Side-chain replacements in a minibinder for HmoA

The starting design is an 89-residue helical minibinder that ends in a short loop, and the modelling cannot place it reliably on its target, the heme-degrading monooxygenase HmoA from Actinomycetes. All structures and binding effects described here are predicted by computation, and none has been measured.

Target sequence: MIRHIVLFKLAADDDAQRRDDAHEIAARLTALETQIPGIQSIRVDRDLGLVDGHWDVALVSEHDDNAALEAYQVHPAHKEAAAFIATVISDRAVVDYSI

Starting binder: SAAEGARDLDELEARLREKGIPGDPASLELVAALRNRIQLYGEGRADKASHDRVASAAKAFIKKFKGPDITRIILNIASATGLNSLFWF

Predicted starting complex, target first:
């Protein structure tokens, strides 16, 4: 099983816009659980906002193997979510590991 | 596939014309990087350099214009040519 972790930095400076963008990222990504076969689990959570230098949003998902992770990433529903997310983030970081 | 990438590149160029930006430096580099990647992929010669060029051009374009419809087409071409850096979500 592979755990997929993505951290996002939000591009907006405005607190209300940042909140709305974080909520939209989470809504779009968690909706994929019912749209894409083979996602074992997926959750998206916002940073507590208590420490300077922290990233803003975390995605944690689990997939059966690397082929399942690739199928998730190229799925049309994921591409729709990714197209939106790309417009509201300034950076991302990714780690994939076996569990 | 390279063929799917080529069709999507035609659509991308049409959308750039509709948006009035086909001559913008970010648009020109994006199209050039994608065309090069599609060609190399179809020849079995896709490499890290062509991957990195597309990733950089796509990030610069999205930062400047933020077009979600155009961004979706970019991601489709990336998928068709084995370029996964934009899909690591």
């Amino acid at each position: 099983m592979i755990r997929h972790i993505v951290l996002f930095k939000l591009a907006a400076d405005d607190d209300a816009q940042r909140r709305d963008d974080a909520h939209e990222i989470a809504a779009r990504l968690t909706a994929l659980e019912t749209q894409i076969p083979g996602i074992q689990s997926i959750r998206v959570d916002r940073d507590l906002g208590l420490v300077d230098g922290h990233w803003d949003v975390a995605l944690v998902s689990e997939h059966d193997d690397n082929a399942a992770l690739e199928a998730y990433q190229v799925h049309p529903a994921h591409k729709e979510a990714a197209a939106f997310i790309a417009t509201v983030i300034s950076d991302r970081a990714v780690v994939d590991y076996s569990i | 596939s390279a063929a799917e990438g080529a069709r999507d590149l035609d659509e991308l160029e049409a959308r750039l014309r509709e948006k009035g930006i086909p001559g913008d430096p970010a648009s020109l580099e994006l199209v050039a990087a994608l065309r090069n990647r599609i060609q190399l992929y179809g020849e079995g010669r896709a490499d890290k350099a062509s991957h990195d060029r597309v990733a950089s051009a796509a990030k610069a374009f999205i930062k400047k214009f933020k077009g979600p419809d155009i961004t979706r087409i970019i991601l489709n071409i990336a998928s068709a040519t084995g370029l996964n850096s934009l899909f690591w979500f």

Each round makes one or more replacements in the template, meaning the best binder so far, and is judged against it.

Round 1 makes I62M in the binder's third helix, and the predicted effect is negative. A branched side chain gives way to a flexible one, but neither design has a dependable pose, so contacts cannot explain the loss.

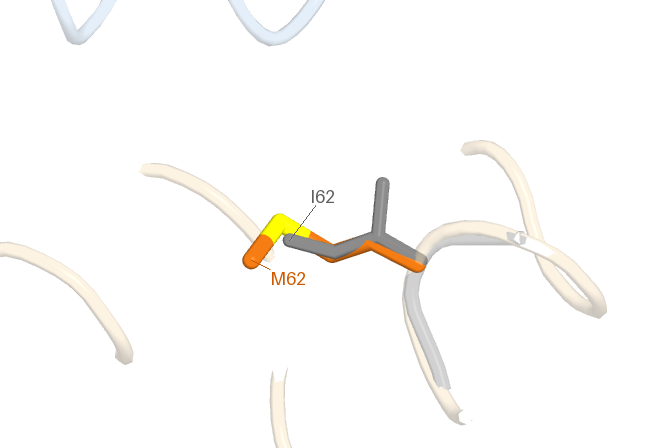
I62M, with the old binder laid onto the new pose, the old side chain gray and the new one orange; target residues, blue in other close-ups, are too distant to be drawn. Here and below, any dashes link polar atoms that lie close in one sampled model; the text counts only contacts that most of the models share.

Round 2 combines L75K and N76M in the fourth helix with F89H at the end of the chain, for a predicted loss. Two hydrophobic side chains become polar while a polar one becomes hydrophobic. The pose remains uncertain, and no single replacement can be blamed.

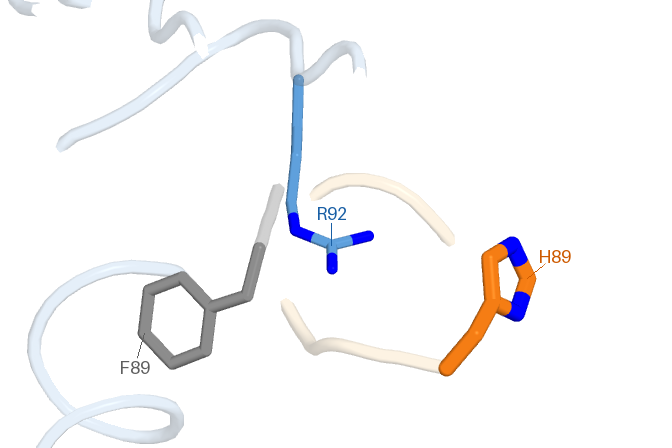
F89H near target R92, with the old binder laid onto the new pose.

In round 3, the loop replacement K66R is predicted to be tolerated. Arginine keeps the positive charge and can be placed against target T87, but this brings no clear advantage, so the starting design remains the template.

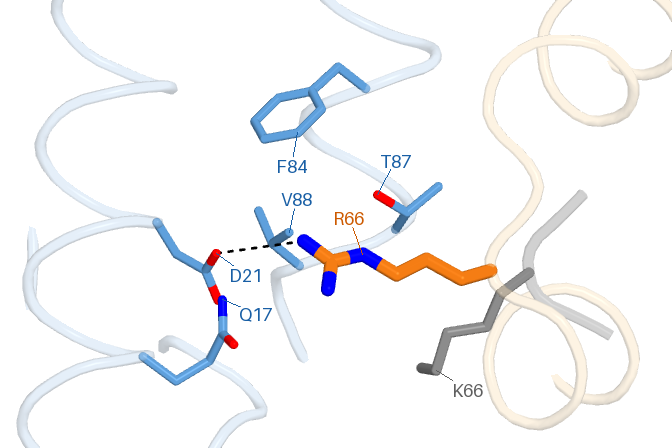
K66R among target Q17, D21, F84, T87 and V88.

Round 4 tries L75W, which is predicted to be damaging. Tryptophan adds considerable bulk to the fourth helix, although without a settled pose we cannot tell whether crowding is the cause.

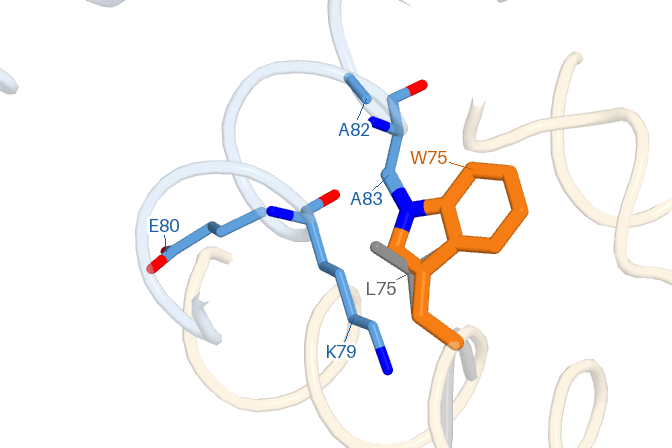
L75W beside target K79, E80, A82 and A83, with the old binder superimposed on the new pose.

F87A, in round 5, gives a predicted loss. It strips an aromatic ring from the binder's terminal loop, perhaps removing useful hydrophobic surface, but there are no trustworthy contacts to confirm this.

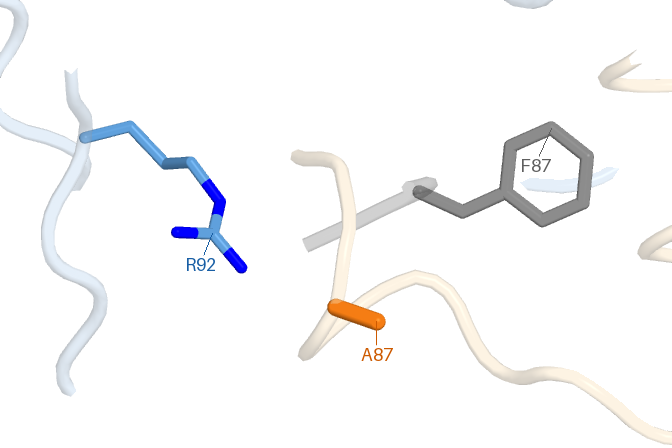
F87A near target R92, with the old binder superimposed on the new pose.

Round 6 brings R72L, W88Y and F89S together, and the predicted gain is large. The binder now has a defined pose. On its fourth helix, L72 rests against K79, E80 and A83 of a target helix. In its terminal loop, Y88 lies against target Q73 and V94 and makes a backbone hydrogen bond to R92, on a target strand. Binder S89 touches target H78 and forms backbone hydrogen bonds with H4, Y72 and H78. Leucine plausibly suits an alanine flanked by the carbon stems of charged residues, though this round cannot divide the credit. All three replacements enter the template.

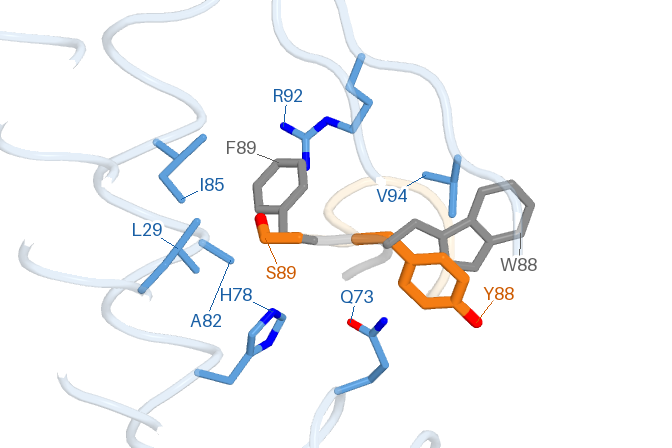
F89S and W88Y with target residues including Q73, H78, R92 and V94.

With K66A in round 7, the predicted effect is neutral. The lysine leaned on target T87, whereas alanine only grazes it, which suggests that this contact contributes little. The template keeps K66.

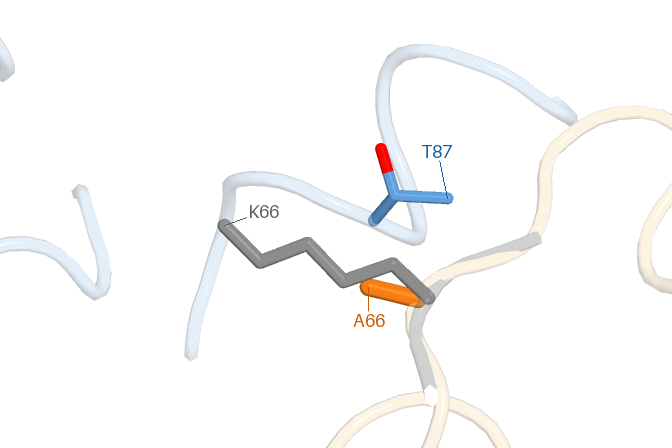
K66A beside target T87.

Round 8 pairs I62V with F87Y and yields a predicted loss. Valine retains the isoleucine's contacts with target A86 and T87. The tyrosine, however, moves to target Q73 and V74, giving up the phenylalanine's packing on A86 and its backbone hydrogen bond to R92. That shift may be the cost, even though binder L75 picks up target A83, but neither replacement is tested alone.

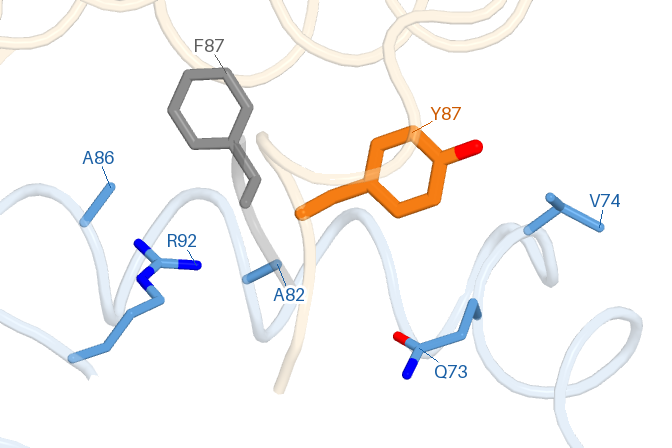
F87Y with target Q73, V74, A82, A86 and R92.

Round 9 introduces L75G, S79D and Y88E, a set predicted to be tolerated. Glycine loses the leucine's packing on target K79 and A82, while the aspartate forms a salt bridge with that lysine, which serine hardly reached. Binder E88 keeps the tyrosine's contacts, adds target H4 and hydrogen-bonds to Q73, but sits near the like charge of D96. Gains and losses may cancel, and the template is unchanged.

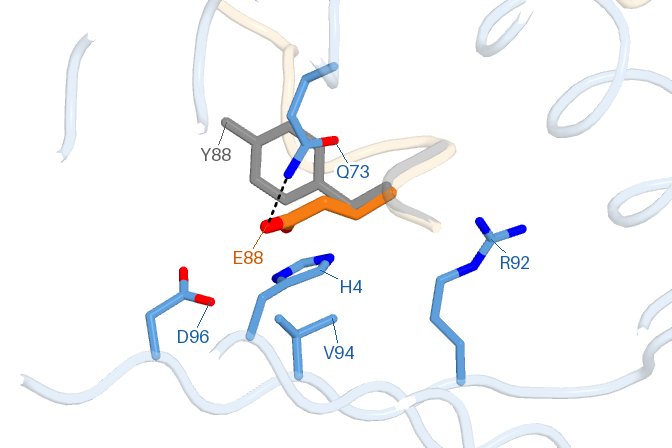
Y88E with target H4, Q73, R92, V94 and D96.

For K59M, I62L and Y88L in round 10, the predicted effect is strongly negative. Binder position 59 loses its faint touch on target S90, and position 62 leaves target A86 and T87. Binder L88 merely brushes target A82 and R92, lacking the tyrosine's packing and backbone bond. Elsewhere, binder L75 and F87 come away from target K79 and A86, respectively. Such widespread loosening probably outweighs a new backbone hydrogen bond from binder S85 to target R92.

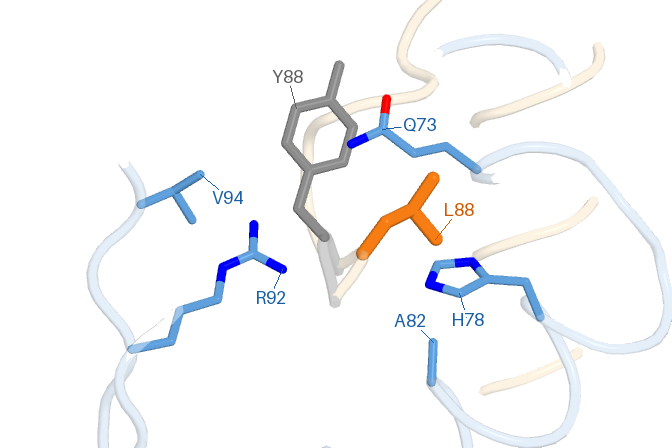
Y88L with target Q73, H78, A82, R92 and V94.

Round 11 tests L72A alone and produces a predicted loss. Where leucine spanned target K79, E80 and A83, alanine scarcely reaches A83. The position appears to need enough side chain to bridge the two helices.

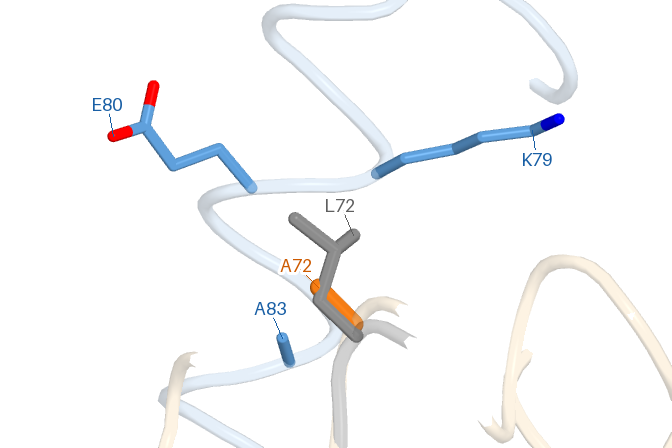
L72A facing target K79, E80 and A83.

In round 12, I62S, N76E and S89M leave predicted binding about level. Serine gives up the contacts with target A86 and T87, while glutamate turns a marginal contact with target K79 into a salt bridge. Methionine preserves the backbone bonds of binder position 89, adds one to target Q73 and reaches a largely hydrophobic pocket formed by F8, A82, I85 and R92. Binder L75 also trades target K79 for A83, binder F87 trades A86 for Q73, and binder S85 bonds to R92. A helpful change could be masked here, but none is carried forward.

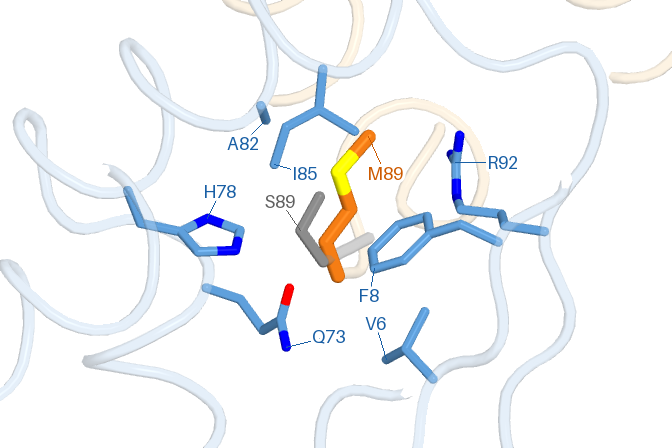
S89M with target residues including F8, H78, A82, I85 and R92.

L72H, in round 13, is predicted to be damaging. Histidine still meets target K79 and A83 but loses E80, and binder L75 gains target A83. Read alongside the alanine result, this suggests that leucine's shape and nonpolar character matter as well as its reach.

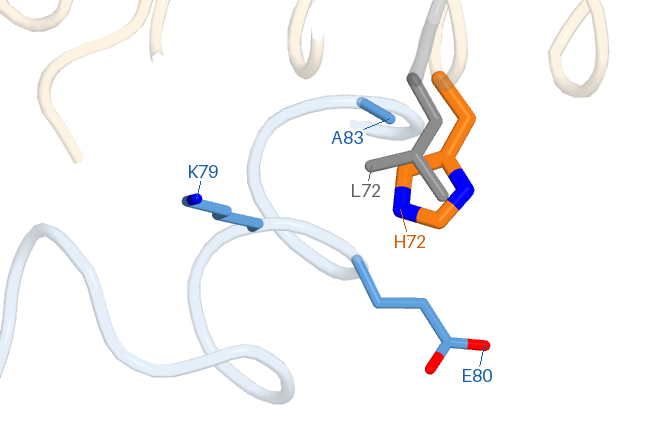
L72H facing target K79, E80 and A83.

Round 14 makes S89F, and the predicted effect is positive. Serine packed only against target H78, whereas phenylalanine nestles among target F8, A82, I85, I89 and R92, keeping the backbone bonds and adding one to Q73. Nearby, binder Y88 gains contact with target H4 and a hydrogen bond to D96, and binder S85 makes a backbone bond to R92. Filling the pocket is the likely benefit. Because this restores the starting residue, the gain in round 6 probably came from R72L, W88Y or both. F89 joins the template.

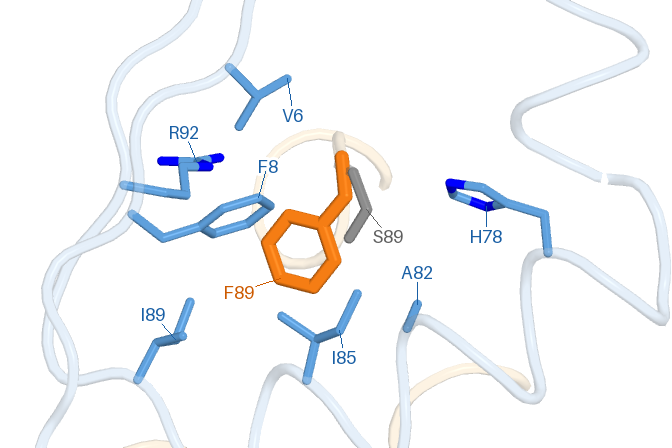
S89F with target residues including F8, A82, I85, I89 and R92.

Round 15 tries L75V, for a large predicted gain. Leucine lay against target K79 and A82, and valine lies against K79 and A83. Binder T71 now meets target T87, and binder S79 hydrogen-bonds to target K79. A compact side chain may let the helices settle together while retaining packing that glycine cannot supply, a reading also consistent with the loss for tryptophan. V75 is carried forward.

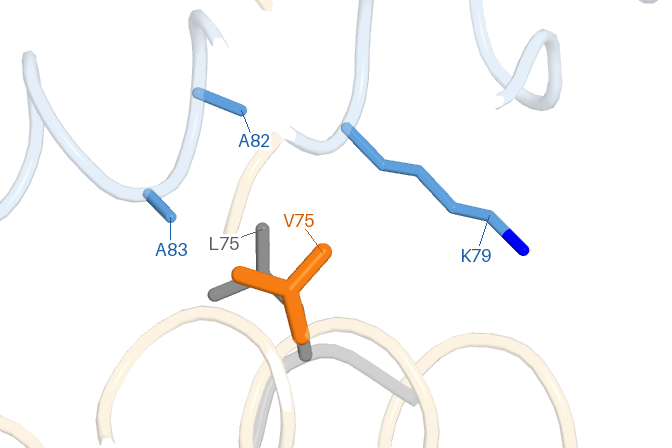
L75V beside target K79, A82 and A83.

The loop replacements of round 16, G67N and S85D, are predicted to be advantageous. Binder position 67 still only skims target T87, position 85 keeps its backbone bond to target R92, and binder T71 loses its contact with T87. An aspartate near an arginine could be electrostatically favorable, but the contacts do not explain the gain. Both replacements are kept.

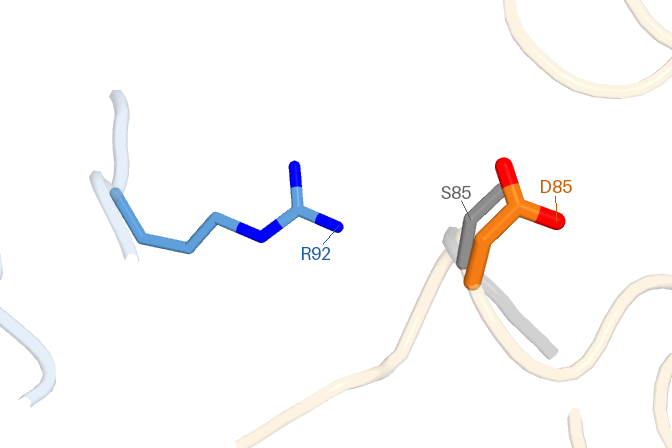
S85D beside target R92.

The design from round 16 is the best overall, with a confidently modelled interface and a large predicted gain over the start. It differs from the start by G67N, R72L, L75V, S85D and W88Y.

Final binder: SAAEGARDLDELEARLREKGIPGDPASLELVAALRNRIQLYGEGRADKASHDRVASAAKAFIKKFKNPDITLIIVNIASATGLNDLFYF

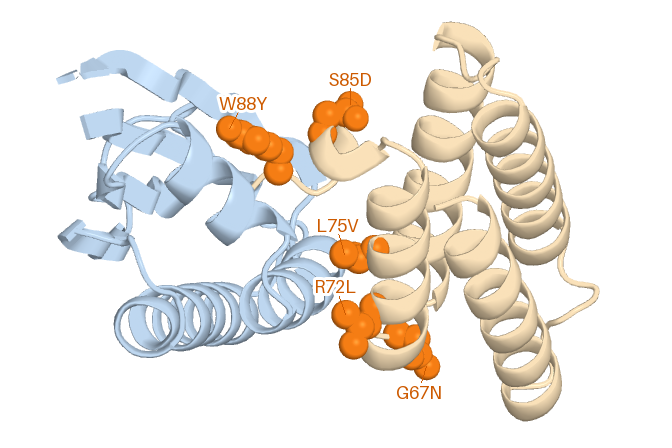
The whole final complex, with the target pale blue, the binder pale orange and the side chains that differ from the start as orange spheres.

The predictions favor a binder that holds two neighboring surfaces of HmoA. Along the target helix from K79 to T87, they favor well-sized aliphatic side chains: leucine at binder position 72 and valine at 75, both against target K79 and A83. Binder I62, P68, T71 and F87 extend this packing, and S79 supplies a hydrogen bond.

Toward the target's strands, the predictions favor a terminal loop anchored by backbone hydrogen bonds, with phenylalanine at binder position 89 filling the hydrophobic pocket. Tyrosine at 88 offers both packing and a hydrogen bond to target D96, although it, like binder N67 and D85, is never tested alone.

They weigh against alanine or histidine at binder position 72, bulk at 75 and serine in place of the ring at 89, and less certainly against altering F87 or putting methionine at 62 or leucine at 88. Salt bridges to target K79 bring no net predicted gain in the variants that also give up hydrophobic packing, so that packing is the first thing to preserve.